# An antibody Fv against the molybdopterin synthase sulfur carrier subunit

Target sequence: MCGSLGVRGAAPDERSVWWFFMTAQVLVLYFAKSAELTGRKEEELPDVPTPISSGDLWRLLLRRHPRLSALQHHVVLAVRQQYVAVGDQVVTLADGDEVAVVPPLSGG

Starting Fv: VH: QVQLVQSGAEVKKPGASVKVSCKAFGYTSTNYEIHWVRQAPGQGLEWVGWIKFNSGRTKYAQKFQGRVTMTRDTSISTAYMELSRLRSDDTAVYYCARPAGYTNTPQIAVWGQGTMVTVSS VL: DIQMTQSPSSVSASVGDRVTIACRASQDVLSFLNWYQQRPGKAPQLLIYAASSLGSGVPSRFSGSGSGTDFTLTINSLQPEDFATYYCQQYLTGSLTFGGGTKLEIK

Folding the sequences together gives this model.
């Protein structure tokens, strides 16, 4: 048995639970209003610090795209297709992970 | 148990190059990064750069861009840092380090023993 | 690169004292700040990560606080083994920078 376990990911079979990087290359996906505010539907960020709180991750995105502040307090992130409320929750990111910016639906 | 062992001390003339090695023990994968940090005698810590062991991707401090090259050999679990066009203010102990990898605290927590590089005429 | 300024550069204190060390970033680094302890002749060891989280096995007398540009390391009951040099280090951009260090000496 492995003598230590990393942060549990979204994968049900624990296939990459160990994390050994201080940075991760992530693909950010912008949906709906966030795509409009950033002018793009996706973006590769090469050096995202990890582990990182969801609040700090949001603040990194705000630093890069200040217009996203229009979504402050209404947005949810999804890390590896699992929703994460913006706040104190800490996530561990690996190279190739996807981070989605999911704004509130405006009437569907 | 994770351990990083570095190559021995080097004495170099100005204008030469030095290549320092850092061998990792106790690892079962190549999914980690190795950072290089130096410390001149009596001075503070200075980050040189990192290499992701799996991909070979690197990032260097601006001060060293153009003079440093970091590589690795995955078959022997060894990272290398080469610094060229040495000058006297490159005299320092050079450390390799990597984040501890088995908990939710993956910071720079494992350091090699250091390699003294002395640059003098 | 983001510059980190530590103060004071040295401090003299006695066993049992409370000591605070400051670190200031040239730009907002959010919470991406570590603190390290280095004994003479030894490699540095992690104390605090993410501004305020204790590293594994670090005694609770150590604490970190702050965010953005201003950070503090506090040692609440100085022990003989705490006489060392302390460094802050930012990691916001994937390019790391260390502060200049604060040497803690026995009075």
């Amino acid at each position: 048995m492995c003598g230590s376990l990393g942060v549990r990911g979204a994968a049900p079979d624990e296939r990459s639970v160990w994390w050994f990087f201080m940075t991760a290359q992530v693909l950010v996906l912008y949906f709906a209003k966030s795509a409009e505010l950033t002018g793009r539907k996706e973006e590769e960020l090469p050096d995202v610090p990890t582990p990182i709180s969801s609040g700090d991750l949001w603040r990194l995105l705000l630093r890069r795209h200040p217009r996203l502040s229009a979504l402050q307090h209404h947005v949810v992130l999804a890390v590896r297709q699992q929703y994460v409320a913006v706040g104190d929750q800490v996530v561990t990111l690996a190279d190739g992970d996807e981070v989605a910016v999911v704004p509130p639906l405006s009437g569907g | 148990q994770v351990q990083l062992v570095q190559s021995g001390a080097e004495v170099k003339k100005p204008g030469a190059s030095v290549k320092v090695s850092c061998k990792a023990f106790g690892y079962t994968s190549t999914n980690y990064e190795i950072h290089w940090v130096r410390q001149a005698p009596g001075q503070g810590l200075e980050w040189v750069g990192w290499i992701k062991f799996n991909s070979g991707r690197t990032k260097y401090a601006q001060k060293f861009q153009g003079r440093v090259t970091m590589t690795r050999d995955t078959s022997i679990s060894t990272a290398y840092m080469e610094l060229s066009r040495l000058r006297s203010d490159d005299t320092a102990v050079y450390y390799c380090a990597r984040p501890a990898g088995y908990t939710n605290t993956p910071q720079i927590a494992v350091w090699g023993q250091g390699t003294m590089v002395t640059v003098s005429s | 690169d983001i510059q980190m300024t530590q103060s004071p550069s040295s401090v003299s204190a006695s066993v049992g004292d409370r000591v605070t060390i400051a670190c200031r970033a040239s730009q907002d680094v959010l919470s991406f700040l570590n603190w390290y302890q280095q004994r003479p002749g030894k490699a540095p060891q992690l104390l605090i990560y993410a501004a305020s989280s204790l590293g594994s096995g670090v005694p609770s007398r150590f604490s970190g606080s702050g965010s953005g540009t201003d950070f503090t390391l506090t040692i609440n009951s100085l022990q003989p083994e705490d006489f060392a040099t302390y460094y802050c280090q930012q990691y916001l951009t994937g390019s790391l920078t260390f502060g200049g260090g604060t040497k803690l000496e026995i009075k």

The target was the sulfur carrier subunit of molybdopterin synthase. The site included a hydrophobic loop from W18 to M22, the acidic residues D47 and D95, and a loop through P49 and I52 leading into a helix bearing D56, R59, L60 and R63. The heavy chain covered the hydrophobic loop and the acidic pair, while the light chain lay mainly against P49 and the helix.

All structures and outcomes were computed rather than measured, with each effect reflecting how a prediction model rated the interface. Antibody residues are labelled heavy-chain or light-chain, and unlabelled residues belong to the target. Numbering is sequential along each chain.

## The hydrophobic loop and the acidic pair

The first variant combined heavy-chain Y102R and I108K in CDR-H3, where the tyrosine had rested against W18 and the isoleucine against M22. It scored level with its parent, the starting design, which was retained. In a shifted pose, the arginine formed a salt bridge with D95, the lysine only grazed V17, and the light chain lost contacts with L60 and R63. The new charge pair may have offset the lost packing.

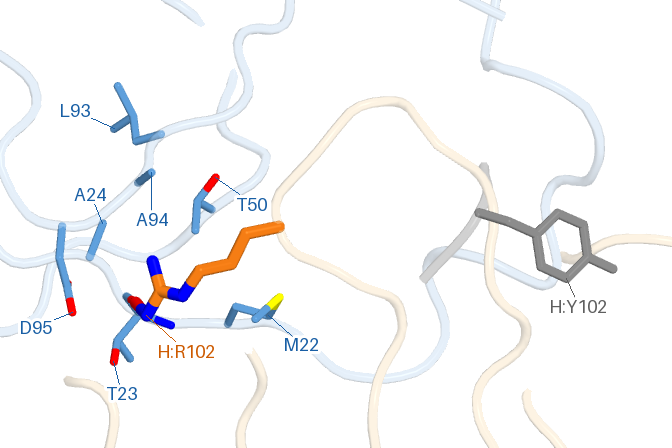
Heavy-chain Y102R near M22, T23 and D95, with the parent overlaid on the new pose, the old side chain in gray, the new one in orange and target residues in blue. The close-ups each come from a single predicted structure, whose polar contacts are dashed; only those that persist from model to model count as bonds in the text.

Next came heavy-chain R57Y and G101M. The CDR-H2 arginine had paired with D47 and hydrogen-bonded to the P46 backbone, while the CDR-H3 glycine had brushed W18, W19 and F20. Predicted affinity fell. The pose moved, leaving the tyrosine in marginal contact with P46 and the methionine without a steady partner. Losing a positive charge beside D47 was a plausible cause, though a side chain in place of glycine could also have disturbed CDR-H3.

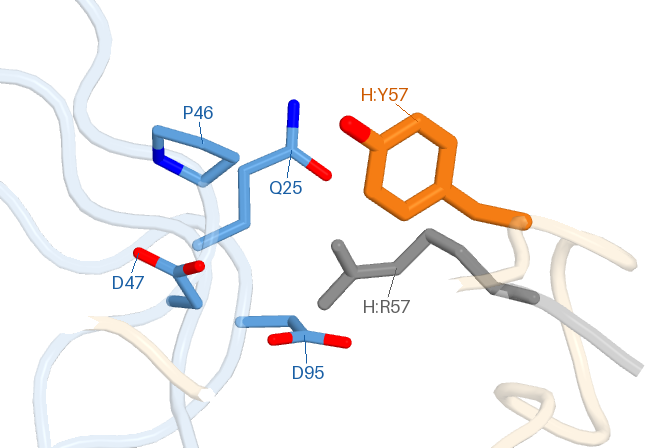
Heavy-chain R57Y with Q25, P46, D47 and D95.

Heavy-chain E33K was paired with light-chain F32Y. The CDR-H1 glutamate had lain against F21 and M22, hydrogen-bonding to the backbone at F20 and M22. The CDR-L1 phenylalanine had covered P49, I52 and D56. The calculation showed no real preference, and the parent stayed. The tyrosine added a hydrogen bond to D56, and in an altered pose the lysine reached T23, the P46 backbone and D47. Heavy-chain K52 and R57 lost their bonds to those same partners, suggesting that interactions had largely changed hands.

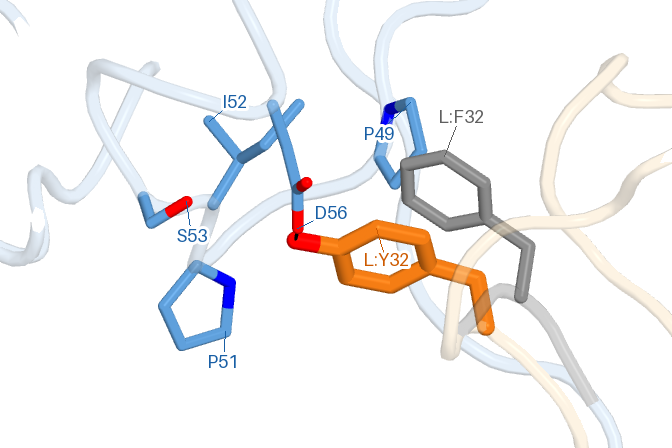
Light-chain F32Y among P49, I52 and D56, with the parent overlaid on the new pose.

## Both chains around F21, M22 and P49

Light-chain L30D and Y91W replaced a CDR-L1 leucine that had leaned on R59 and L60 and a CDR-L3 tyrosine that had spanned M22 and P49. This variant scored far below the parent. As the Fv shifted, the aspartate paired with R63, light-chain Q27 lost its hydrogen bond to that arginine, and the tryptophan met F21 and P49 but left M22. Lost hydrophobic contact with the helix, an oversized ring, or both could have been responsible.

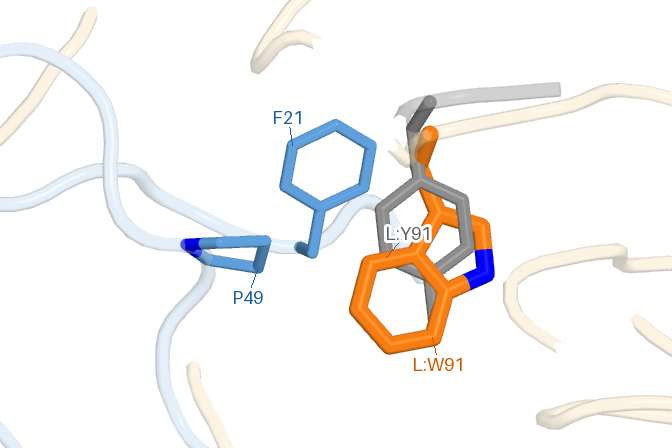
Light-chain Y91W beside F21 and P49, with the parent overlaid on the new pose.

Heavy-chain E33P and G101P changed the glutamate bonded to the backbone of F20 and M22 and the glycine that skimmed W18 to F20. The pair was predicted to bind more weakly. The pose changed, with the first proline just reaching F21 and the second making no lasting contact. Proline lacks a backbone NH and restricts loop shape, so it may have suited neither position.

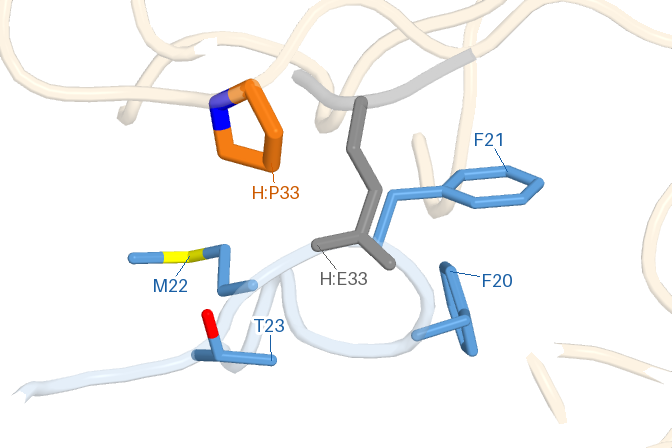
Heavy-chain E33P alongside F20, F21, M22 and T23.

Heavy-chain N31Y came with light-chain L92V. The CDR-H1 asparagine had touched F21, and the CDR-L3 leucine had touched L60. Predicted affinity rose, and this variant became the parent. In the adjusted pose, the tyrosine lay against F21, while the shorter valine only brushed D47, P49, L60 and R63. A broader aromatic surface beside F21 was the likelier benefit, although neither substitution was tested alone.

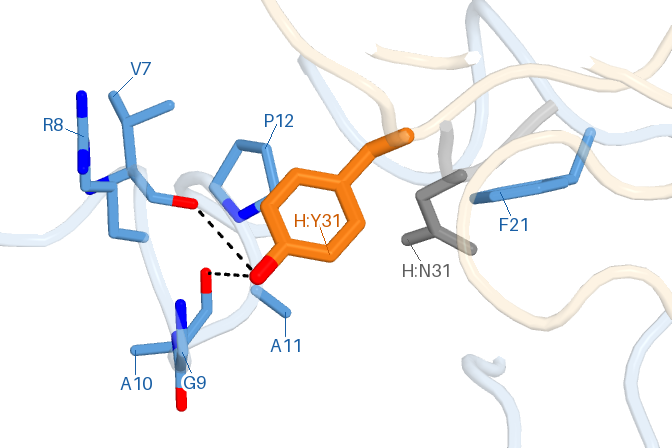
Heavy-chain N31Y with F21 and the stretch from V7 to P12.

Heavy-chain N104F and light-chain Y91F followed. The CDR-H3 asparagine had scarcely reached P51, whereas the tyrosine had sat against M22 and P49. Predicted binding was about the same, so neither was kept. The heavy-chain phenylalanine found W19 without evident benefit. The light-chain phenylalanine preserved the tyrosine's contacts, suggesting that the ring mattered more than its hydroxyl.

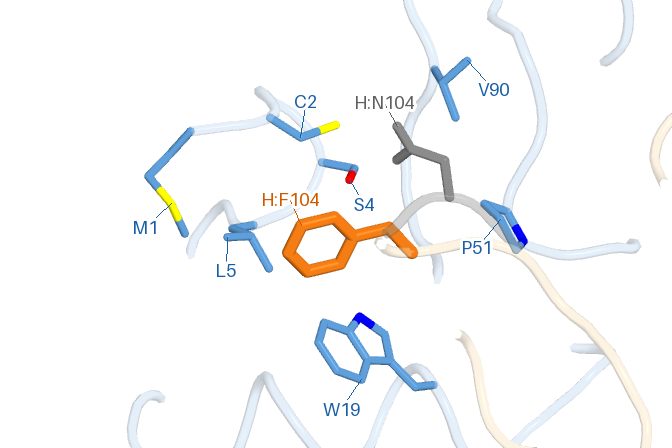
Heavy-chain N104F near W19 and P51.

Heavy-chain Y31F removed the hydroxyl from the ring beside F21, and light-chain S31D replaced a CDR-L1 serine hydrogen-bonded to D56. The variant scored on a par with the parent and was set aside. The phenylalanine contacted W19 and F21, and its backbone bonded to that of F20, but the aspartate put a negative charge close to D56. A gain on one chain may have cancelled repulsion on the other.

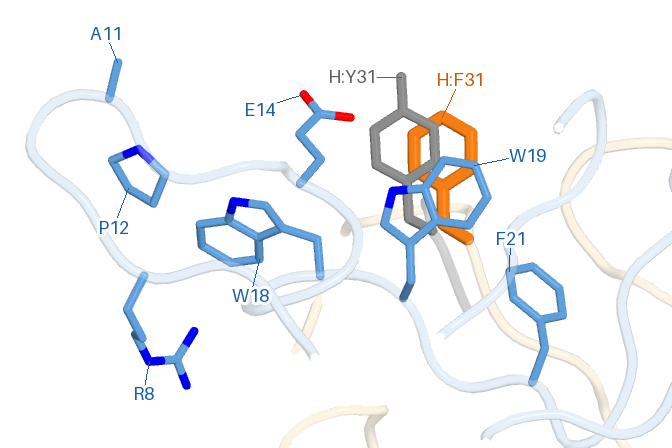
Heavy-chain Y31F with E14, W18, W19 and F21.

Heavy-chain Y32E and light-chain Y91N exchanged aromatic rings for smaller polar groups. The first ring, in CDR-H1, had met F20, and the second had met M22 and P49. The calculation disfavored the combination. The glutamate still touched F20 and the asparagine M22, but the latter did not reach P49. Heavy-chain E33 gained hydrogen bonds to T23 as the pose moved, apparently too little to repay the lost aromatic surface.

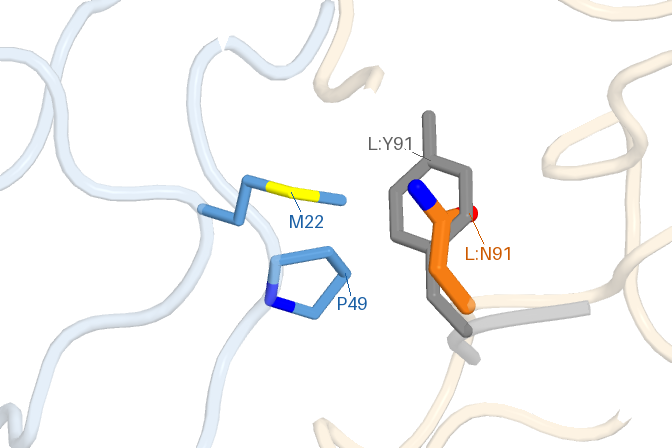
Light-chain Y91N with M22 and P49.

## The helix and the loop leading into it

Heavy-chain N104D and light-chain L30K introduced charges where the asparagine had grazed P51 and the leucine had rested on R59 and L60. Predicted affinity fell sharply. No reliable pose emerged, so the new contacts could not be read. A lysine near R59 and R63 might have been repelled. Since the variant with aspartate at that position had also scored poorly, loss of the leucine's hydrophobic surface was another candidate.

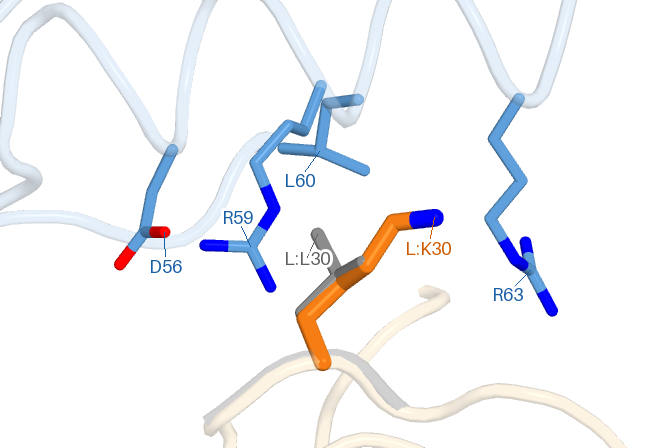
Light-chain L30K near D56, R59, L60 and R63, with the variant overlaid on the parent's pose.

Light-chain F32Y was then combined with light-chain V92L, a return to the starting leucine. The phenylalanine had contacted P49, I52, D56 and L60, while the valine had sat loosely near D47, P49, L60 and R63. This variant was predicted to bind more tightly and became the parent.

The tyrosine kept P49, I52 and D56 against its ring and hydrogen-bonded to D56 and the S53 backbone, while the leucine reached P49 and L60. Elsewhere, light-chain D28 gained a salt bridge with R63 and heavy-chain G101 a backbone bond with W19, although light-chain L30 left L60. Added hydrogen bonds and fuller packing could both have helped. The same tyrosine had brought no net gain alongside heavy-chain E33K, so its own share remained uncertain.

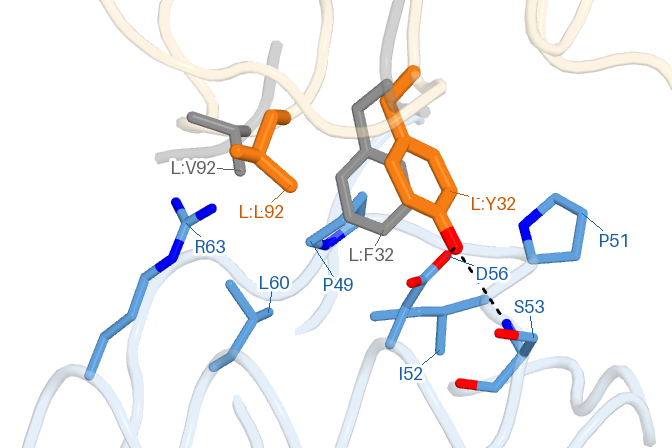
Light-chain F32Y and V92L with P49, I52, S53, D56 and L60.

## The heavy-chain loops around F20 and F21

Heavy-chain P99S and light-chain T93P altered a CDR-H3 proline nestled against F20 and M22 and a CDR-L3 threonine at the fringe of D47. The calculation strongly disfavored them. The serine kept F20 but lost M22, and the new proline remained peripheral. Among other rearrangements, heavy-chain E33 lost its backbone bond to F20. The heavy-chain proline may have supplied both hydrophobic contact and a useful loop shape, though the new proline could also have strained CDR-L3.

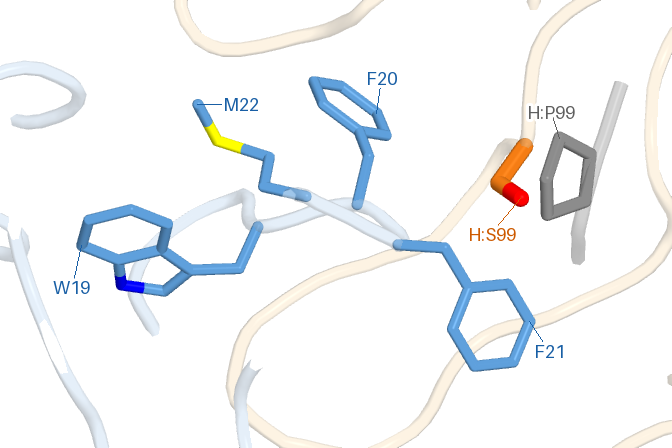
Heavy-chain P99S beside W19, F20, F21 and M22.

Heavy-chain Y31L and K52R came next. In this parent the tyrosine had touched E14, V17 and F21, while the CDR-H2 lysine had lain against F21, bonded to the T23 backbone and paired with D95. Predicted affinity held steady, leaving the parent in place. The leucine retained only F21, and the arginine kept the lysine's partners while adding a hydrogen bond to T23. Preserving hydrophobic contact with F21 and a positive charge at D95 seemed sufficient.

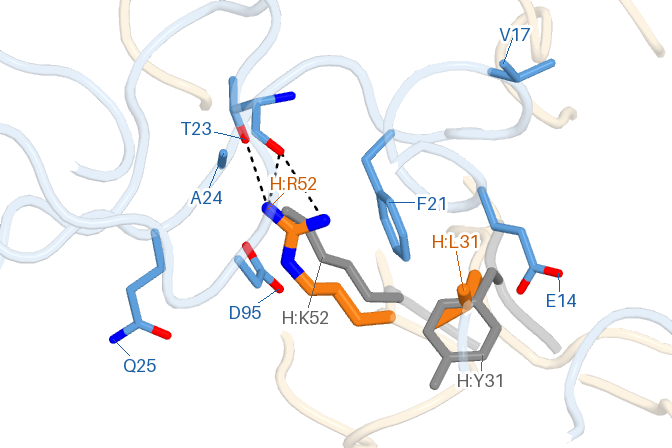
Heavy-chain K52R and Y31L with E14, V17, F21, T23 and D95.

Heavy-chain T28Y and W50N changed a CDR-H1 threonine with no consistent target contact and a CDR-H2 tryptophan that lightly touched T23 and D47. The variant scored about even with the parent and was not carried forward. Neither new side chain engaged the target. CDR-H3 contacts with W19 and the bond from light-chain Y32 to S53 disappeared, which suggested that they were dispensable.

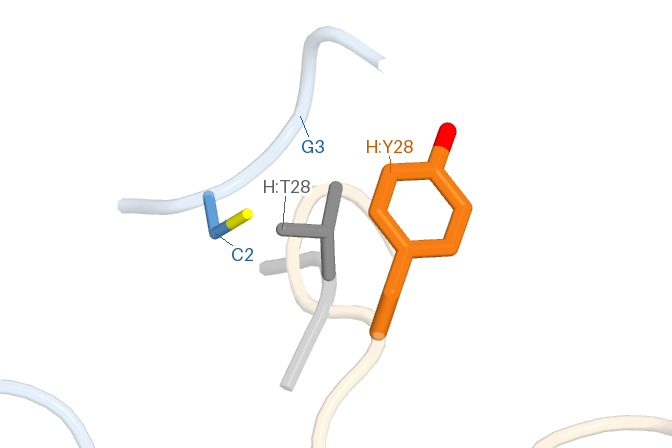
Heavy-chain T28Y with C2 and G3.

## Across the site, from D56 to M22

Heavy-chain R57Q was combined with light-chain Y32G. The arginine had engaged Q25, the P46 backbone and D47, and the tyrosine had covered P49 and I52 while bonding to S53 and D56. The variant was predicted to bind much more weakly. Neither replacement held a steady contact, and the Fv shifted, rearranging its hold on the hydrophobic loop. Losing the salt bridge and the aromatic ring probably drove the decline, but their effects could not be separated.

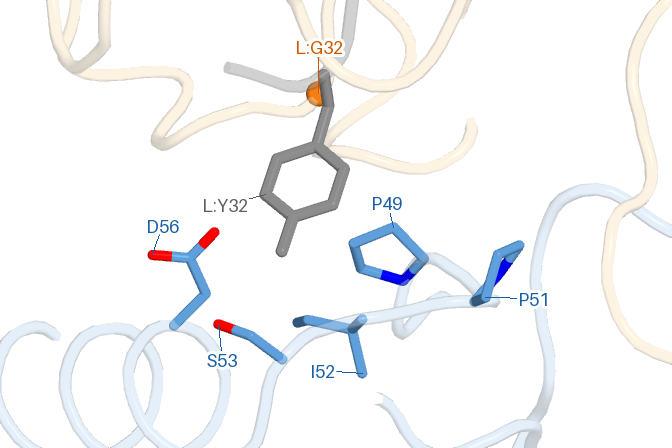
Light-chain Y32G with P49, I52, S53 and D56.

Heavy-chain Q107G and I108M changed neighbors in CDR-H3. The glutamine had just reached M22, and the isoleucine had no stable target contact in this parent. The variant scored above the parent and replaced it. Both new residues only grazed M22, while heavy-chain contacts with V17 and W19 were lost, so the contacts did not explain the gain. A more comfortable CDR-H3 conformation was one possibility.

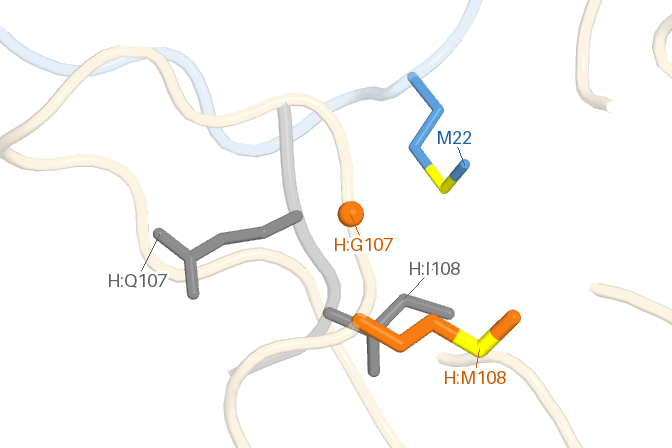
Heavy-chain Q107G and I108M beside M22.

## The whole interface

The best design overall carried heavy-chain N31Y, Q107G and I108M together with light-chain F32Y, with light-chain L92 back as it began. It scored far above the starting Fv, and its interface was predicted with confidence.

Final Fv: VH: QVQLVQSGAEVKKPGASVKVSCKAFGYTSTYYEIHWVRQAPGQGLEWVGWIKFNSGRTKYAQKFQGRVTMTRDTSISTAYMELSRLRSDDTAVYYCARPAGYTNTPGMAVWGQGTMVTVSS VL: DIQMTQSPSSVSASVGDRVTIACRASQDVLSYLNWYQQRPGKAPQLLIYAASSLGSGVPSRFSGSGSGTDFTLTINSLQPEDFATYYCQQYLTGSLTFGGGTKLEIK

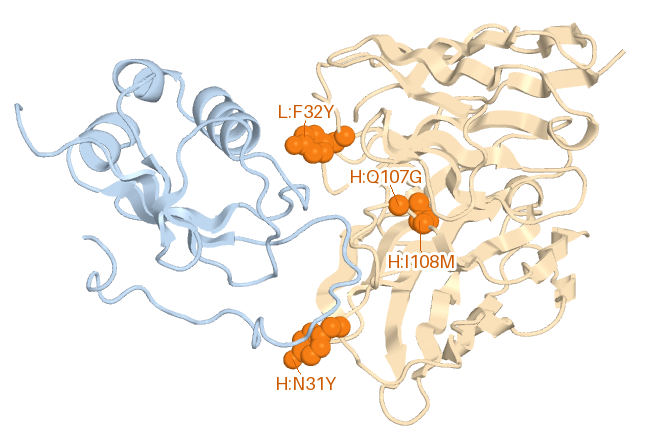
The final complex, with the target in pale blue, the Fv in pale orange and side chains that differ from the start as orange spheres.

Because substitutions came in pairs, preferences at single positions remained inferences. Around F20, F21 and M22, the predictions favored hydrophobic cover: tyrosine, phenylalanine or leucine at heavy-chain position 31, along with heavy-chain Y32 and P99. Heavy-chain E33 bonded to that loop's backbone, although lysine was tolerated. At D47 and D95 they favored positive charge, supplied by heavy-chain R57, lysine or arginine at heavy-chain position 52, and heavy-chain K59, which was never varied. Glycine and methionine together were preferred at heavy-chain positions 107 and 108.

On the light chain, the predictions favored tyrosine at position 32 to cover P49 and I52 and bond to D56, tyrosine or phenylalanine at 91 to span M22 and P49, and leucines at 30 and 92 against the helix.

They disfavored variants with either charge at light-chain position 30, glycine at 32, tryptophan or asparagine at 91, or proline at 93. On the heavy chain, the calculation argued against giving up R57, P99 or G101, and against glutamate at 32, proline at 33 or aspartate at 104.